Interviewer: The target is a phospholipid/glycerol acyltransferase domain-containing protein: MLAALTAFAITSVARLITGARALWLGCTPQPVQRLYYANHSSHGDFVLIWASLPQPLRQHTRPVAGADYWQKPGIRQFLIKRVFNGVLIDRQHNDAQSNPLQPIQDALAQGDSLIFFPEGTRNLSDEPLLAFKSGLFHLASAHPQVEVIPVWIANLNRVMPKGRALPLPLLCTLSFGEPLHLQADESKHAFLDRARQALLALAPKES

The starting design is a 77-residue minibinder: SKLVLALFAFAFLFVLGMANPNALSEFKKFADDDDDDGGANGILKSVLKEYEDDDEDENEKAMDVAFKFADRLLKSQ

Structure prediction before any mutation:
Amino acid sequence: MLAALTAFAITSVARLITGARALWLGCTPQPVQRLYYANHSSHGDFVLIWASLPQPLRQHTRPVAGADYWQKPGIRQFLIKRVFNGVLIDRQHNDAQSNPLQPIQDALAQGDSLIFFPEGTRNLSDEPLLAFKSGLFHLASAHPQVEVIPVWIANLNRVMPKGRALPLPLLCTLSFGEPLHLQADESKHAFLDRARQALLALAPKES
Amino acid sequence: SKLVLALFAFAFLFVLGMANPNALSEFKKFADDDDDDGGANGILKSVLKEYEDDDEDENEKAMDVAFKFADRLLKSQ
Repeated sequence: MLAALTAFAITSVARLITGARALWLGCTPQPVQRLYYANHSSHGDFVLIWASLPQPLRQHTRPVAGADYWQKPGIRQFLIKRVFNGVLIDRQHNDAQSNPLQPIQDALAQGDSLIFFPEGTRNLSDEPLLAFKSGLFHLASAHPQVEVIPVWIANLNRVMPKGRALPLPLLCTLSFGEPLHLQADESKHAFLDRARQALLALAPKES
Repeated sequence: SKLVLALFAFAFLFVLGMANPNALSEFKKFADDDDDDGGANGILKSVLKEYEDDDEDENEKAMDVAFKFADRLLKSQ
């Protein structure tokens, strides 16, 4: 009950003050297994995508998140474990004894959809998108039935002139692109580049 | 109820901190609306002081303030 009330509060407030506006440009919202991948500049970016999904899809869509940030006791741990049902990865424990993708692969085996950030870290640089780590390729290779969906997170408040926040609603949009599948004989580098270009193509630009 | 109010207050600060580059300034305005340091605004004011020297970007700092505010507000119940 508390987790459901918290989810309701977060989704209601997110929709009210940011819009959390989903633009389904290359697919439609469907109850099929999907791996949503997106650009990443903030630990909370998955919340925008998650809140933009219809409620039936939210229940089975789990964000992949760093344990180091989200497992702090209190509200953070409650949010990630009980509200969002996140898939926690331990980047400090990826030695030879552990497969860092194992929690993600377990979630996919259960039939869950995922929100995944293939850059592997928050992009704090001046580049629109960092190079992708290999995880996306390995997940697509191991789970060919899963639709891989690019999602561009656009926060127009961060690109506006300095000095003032926009009036409410704050303009945040989520652009969902066409599904990708690993092609026969497609190399890791070729797939990751194609996936990165597909995501960049969703970014809002005048050109 | 106090719990529901606390959850929505948290949700508001959390989402504002995530999306608004001026969120910390807005948080300071909310904290200064009431000169009484004993209530929820007092908790927010105290948390904001702890993050004055934080080296995170404005949105990550604002989210961390929202988390700390919620933890303290819920403990005060």

Where do they meet?

Designer: The binder's first helix lies along a largely hydrophobic target helix, from L2 to I17, and reaches the target's G44, V47 and L48. Its fourth helix meets the target's Y69, W70, I75 and L79, with salt bridges to R76 and R122. All structures and outcomes here come from a prediction model, with no binding measured.

Interviewer: We compare each candidate with the parent sequence, the best binder so far. How does mutating V to I at position 15 and D to E at 71 change binding?

Designer: It boosts predicted binding, and both mutations enter the parent sequence. I15 covers the target's V13, A14 and I17 as valine did, and its extra carbon may fill that hydrophobic patch better. E71 loses the aspartate's contacts with target I75. Neither mutation can be credited alone.

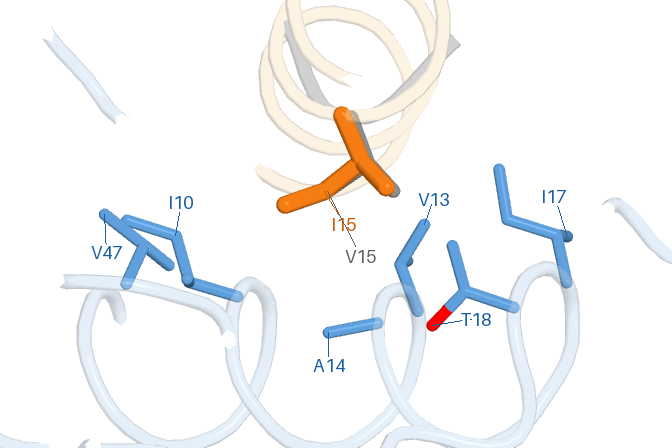
V to I at 15 near target V13, A14 and I17, with the old side chain gray, the new one orange and target residues blue. Throughout, dashed lines are the polar contacts of just the one model drawn; the text follows the consensus of the predictions, so the two can differ.

Interviewer: What do L to W at position 7 and L to M at 16 do?

Designer: They weaken modelled binding. W7 keeps the leucine's partners, target L2 and L5, and adds T6 and F78, while M16 settles against target I17. But binder L3 loses target L2, so the bulky ring may disturb neighboring packing.

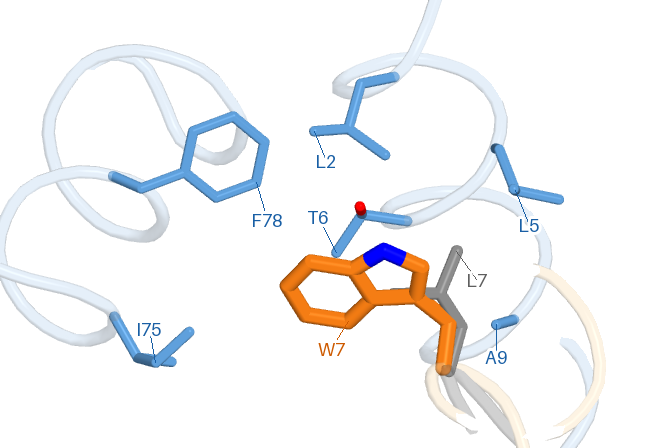
L to W at 7, with target L2, L5, T6 and F78.

Interviewer: Suppose we introduce M to Q at position 18 and F to L at 67. What happens?

Designer: Binding would probably weaken. Q18 makes hydrogen bonds to target S42 and G44 but gives up L48. Where F67 spanned the target's Y69, W70, I75, R76 and L79, leucine reaches only I75. The binder shifts and loses its salt bridge to target R122, plausibly because the ring helps seat the fourth helix.

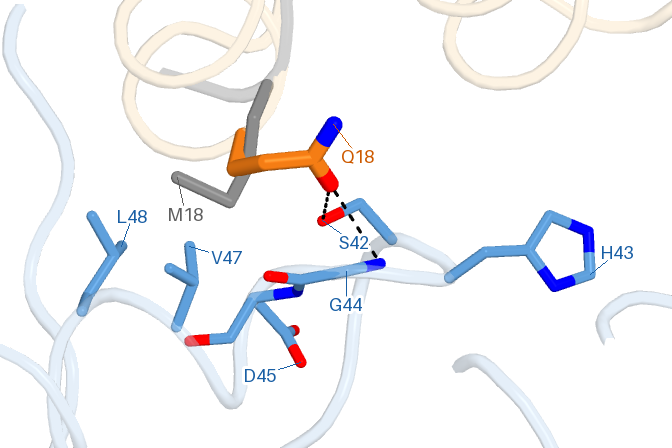
M to Q at 18, with target S42, G44, V47 and L48.

Interviewer: Explain briefly how E to W at position 60 and D to V at 64 change binding.

Designer: They erode it sharply in the prediction. E60 and D64 paired with the target's R122 and R76. W60 rests against target Y69 and R76, while V64 finds no lasting partner. Hydrophobic side chains cannot balance those arginines' charge, which likely explains the drop.

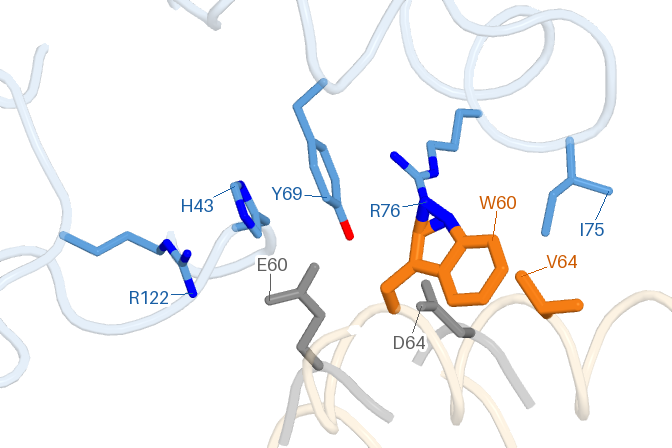
E to W at 60 and D to V at 64, with target Y69, R76 and R122.

Interviewer: What do M to A at position 18 and A to Q at 19 do?

Designer: Nothing notable; predicted binding holds steady, and the parent sequence stays. A18 gives up the methionine's packing against target G44, V47 and L48. Q19 picks up L48 and adds hydrogen bonds to target D45 and N155, so loss and gain may cancel.

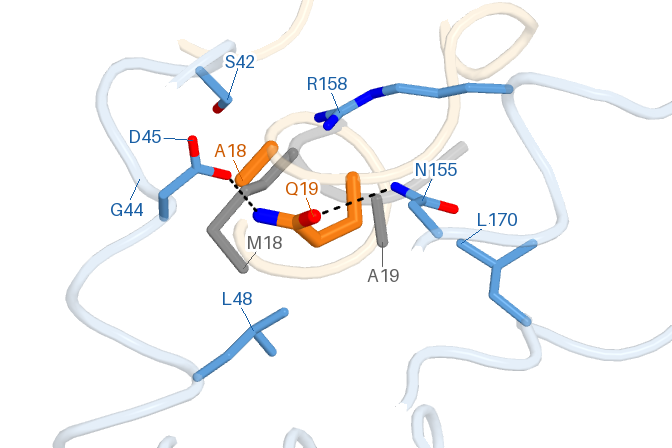
M to A at 18 and A to Q at 19, with target D45, L48 and N155.

Interviewer: Suppose a candidate has F to L at position 10, M to R at 63 and L to I at 74.

Designer: Binding would probably be far weaker, and the model cannot place the binder reliably. In the parent sequence, F10 lies against target I75 and L79, M63 meets H43, and L74 only grazes I75. A smaller side chain at 10 or a positive charge near the target's arginines could be responsible.

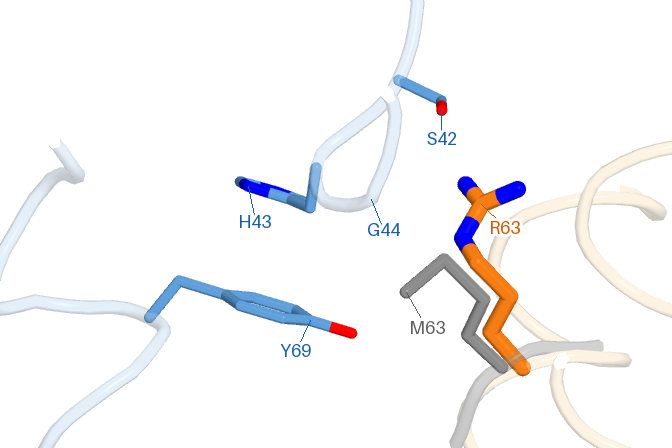
M to R at 63, with target S42, H43, G44 and Y69.

Interviewer: How do A to E at position 19 and N to F at 22 change binding?

Designer: They erode predicted binding. E19 keeps the backbone hydrogen bond to target N155 and gains packing with L48 and L170, while F22 reaches target K162 and A165. However, E19 puts a negative charge beside the target's D45. Repulsion may outweigh the gains, since neutral glutamine seemed tolerated there.

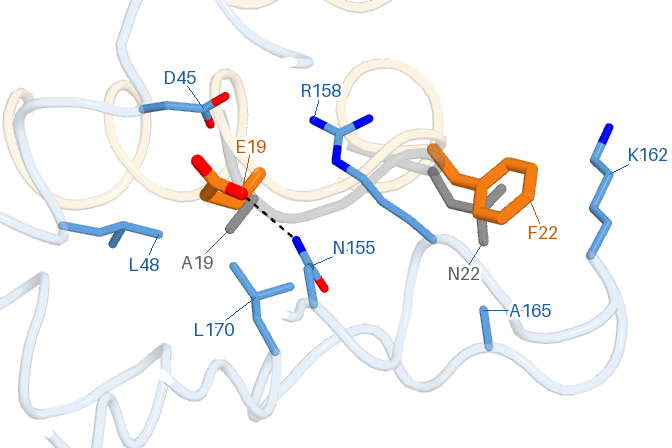
A to E at 19 and N to F at 22, with target D45, N155, K162 and A165.

Interviewer: What do M to I at position 18, N to A at 20 and V to I at 65 do?

Designer: They strengthen modelled binding, and all three join the parent sequence. I18 keeps the packing with target G44, V47 and L48, though the backbone hydrogen bond to R158 goes. Its branched, less flexible side chain may fit more economically. A20 meets target L166, where asparagine only brushed L170, and position 65 remains without a steady partner.

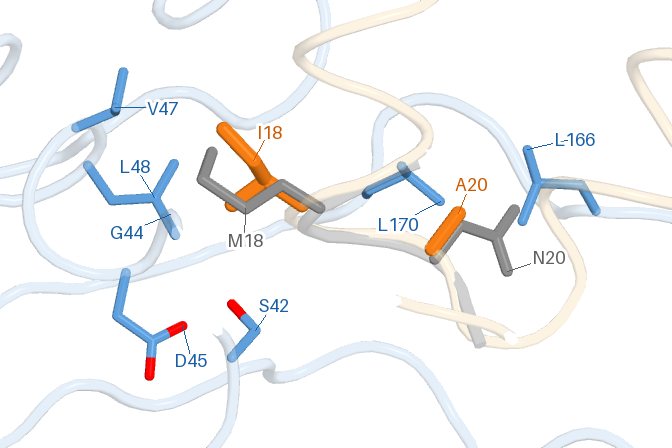
M to I at 18 and N to A at 20, with target V47, L48, L166 and L170.

Interviewer: Suppose we try A to P at position 11, I to M at 15 and I to F at 18.

Designer: Binding would probably weaken. P11 and M15 keep their predecessors' partners, while F18 exchanges target V47 for the polar S42 and D45. Binder F8 and F12 both lose target V13. Proline lacks the backbone hydrogen a helix needs, so it may distort this stretch.

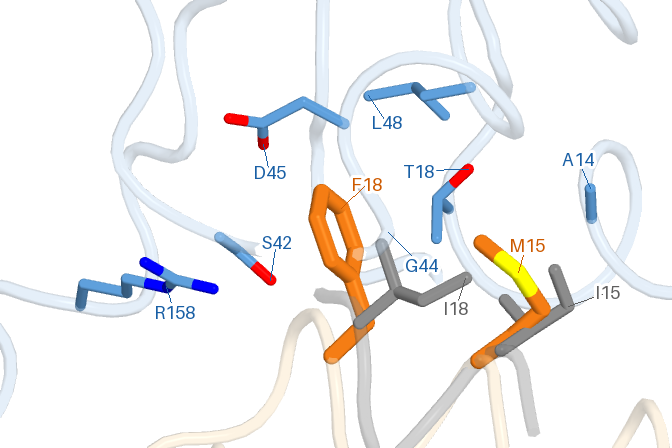
I to M at 15 and I to F at 18, with target A14, S42, D45 and L48.

Interviewer: Explain how F to H at position 8, A to L at 11 and N to V at 59 change binding.

Designer: They erode it heavily in the model. The binder's F8 lay against the target's F8, A9 and V13, and the more polar histidine holds none of them. L11 still touches target A9, I10 and V13, but its bulk may push the helices apart, as binder L3, L7 and F12 all lose contacts. V59 only skims target S42, as asparagine did.

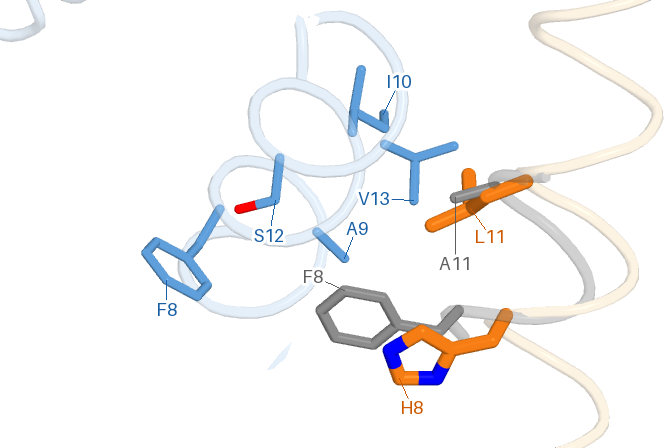
F to H at 8 and A to L at 11, with target F8, A9, I10 and V13.

Interviewer: What do A to Q at position 11, D to N at 64 and F to M at 67 do?

Designer: They greatly weaken predicted binding, leaving no dependable arrangement of the complex. Glutamine brings polar bulk to alanine's hydrophobic site, asparagine removes the charge paired with target R76, and methionine replaces the ring against target Y69 and W70. Any of these could contribute.

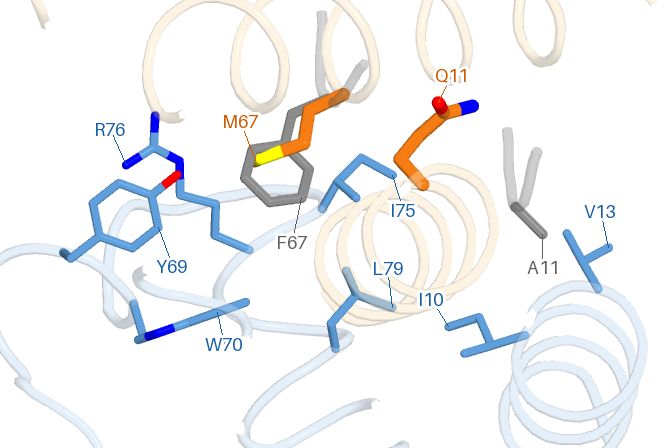
A to Q at 11 and F to M at 67, laid onto the parent's pose, with target I10, V13, Y69 and W70.

Interviewer: Suppose we make I to V at position 15 and I to M at 18.

Designer: Binding would probably weaken. Both restored starting residues touch the same target residues as the isoleucines, so contacts alone don't explain it. With the other adopted mutations still present, this supports isoleucine at one or both positions, perhaps for its closer fit.

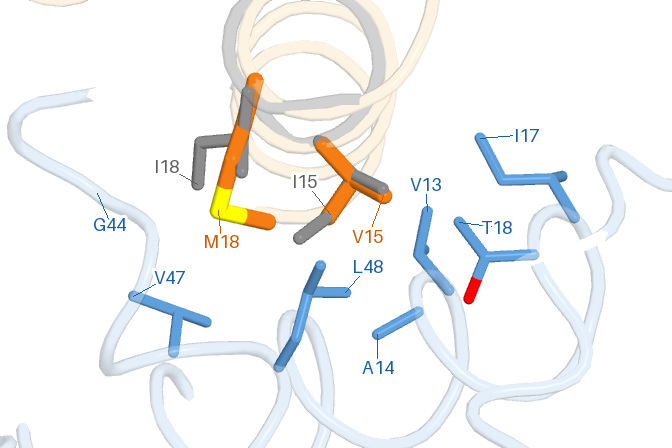
I to V at 15 and I to M at 18, with target V13, I17, V47 and L48.

Interviewer: How do L to V at position 7, L to P at 16 and F to L at 67 change binding?

Designer: They erode predicted binding severely, and the binder's placement becomes uncertain. Valine shortens the side chain facing target L2 and L5, proline may kink the helix where L16 meets target I17, and position 67 again loses its ring. Their effects can't be separated.

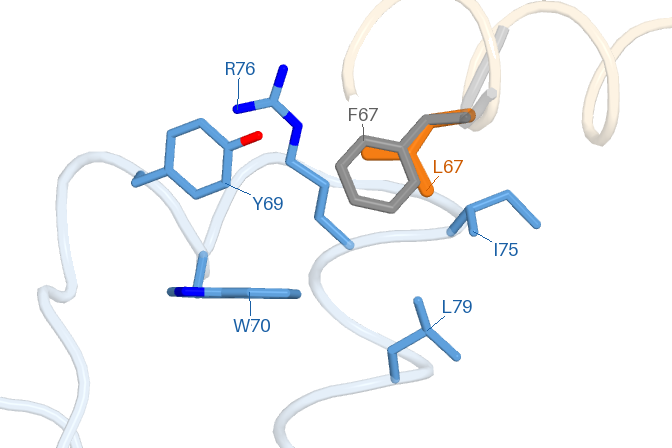
F to L at 67, laid onto the parent's pose, with target Y69, W70, I75 and L79.

Interviewer: What do N to Q at position 59 and A to G at 70 do?

Designer: They strengthen predicted binding, and both are carried forward. The longer Q59 rests against target S42, which asparagine hardly reached. G70 largely gives up target I75, while binder E71 gains a hydrogen bond to that residue's backbone. Binder M63 loses contacts, but F8 and F14 gain target S12 and L79, suggesting a small, favorable resettling.

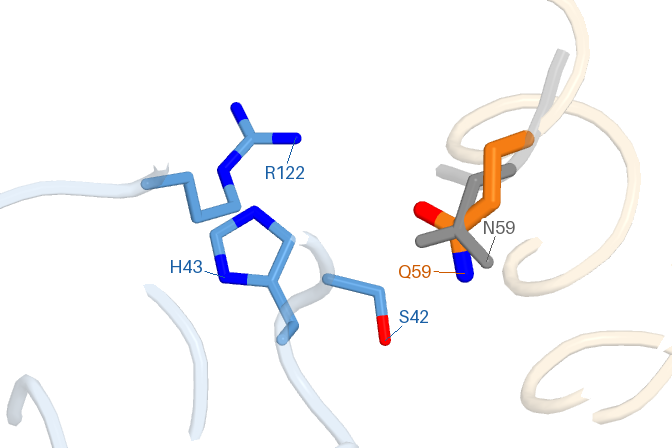
N to Q at 59, with target S42, H43 and R122.

Interviewer: Suppose we introduce L to I at position 7 and G to A at 17.

Designer: Probably little change at all, so the parent sequence stands. I7 keeps target L5 and T6 but loses L2, and neither residue at binder position 17 holds a target contact. A salt bridge from binder D57 to target R122 may offset the lost packing.

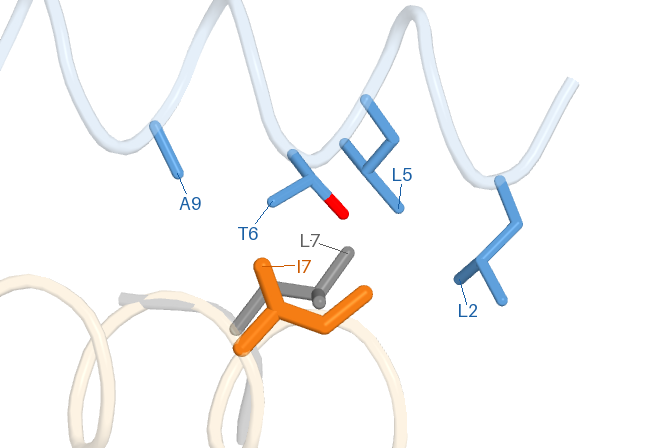
L to I at 7, with target L2, L5 and T6.

Interviewer: Explain how F to V at position 12 and A to S at 66 change binding.

Designer: They leave predicted binding about as is, and neither is kept. V12 still reaches the target's V13 and I17, so a ring seems unnecessary there. Position 66 has no stable target contact either way.

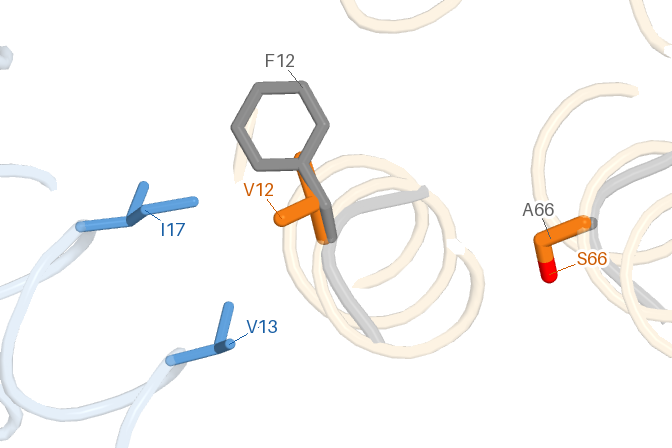
F to V at 12 and A to S at 66, with target V13 and I17.

Interviewer: What do A to Y at position 11 and F to E at 67 do?

Designer: They weaken modelled binding drastically, with no trustworthy complex emerging. Tyrosine probably crowds the space alanine occupies against target A9, I10 and V13. Glutamate puts a charge into the largely hydrophobic cluster that held F67, and nearby target R76 apparently cannot compensate.

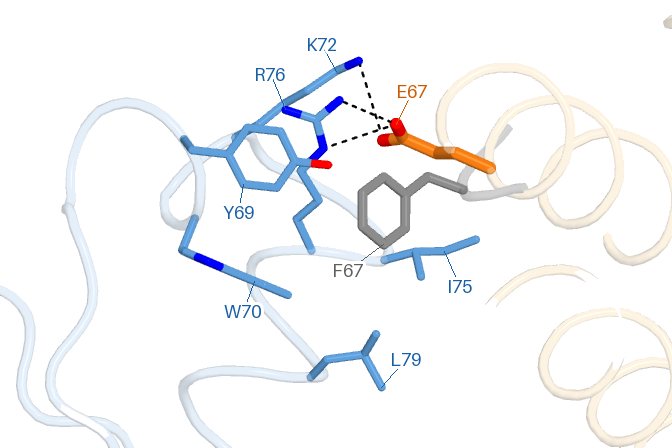
F to E at 67, laid onto the parent's pose, with target Y69, W70, I75, R76 and L79.

Interviewer: Which design comes out best overall?

Designer: The one carrying I15, I18, A20, Q59, I65, G70 and E71. Its modelled interface is confident, and it is predicted to bind far better than the start: SKLVLALFAFAFLFILGIAAPNALSEFKKFADDDDDDGGANGILKSVLKEYEDDDEDEQEKAMDIAFKFGERLLKSQ

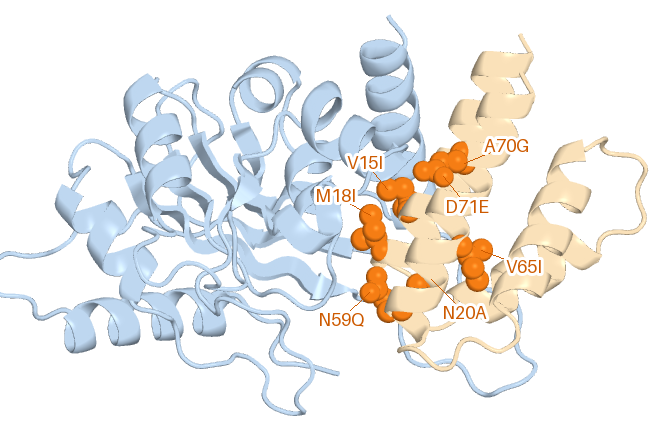
The final complex, with the target pale blue, the binder pale orange and side chains that differ from the start as orange spheres.

Interviewer: What does this target want from a binder?

Designer: The predictions favor a hydrophobic face on the binder's first helix: a medium aliphatic side chain at 7, phenylalanines at 8, 10 and 14, a small alanine at 11, and isoleucines at 15 and 18. Position 12 tolerates a smaller hydrophobic residue. On the fourth helix, they favor F67 against the target's Y69, W70, I75 and L79, acidic residues at 60 and 64 for its R122 and R76, and Q59 beside its S42.

Mutations came in groups, so the individual preferences are inferences. Still, every candidate that replaces A11, D64 or F67 fares worse. The predictions argue against bulk at 11, losing the ring at 67, neutralizing the salt bridges, proline within the first helix, and a negative charge at 19 beside the target's D45.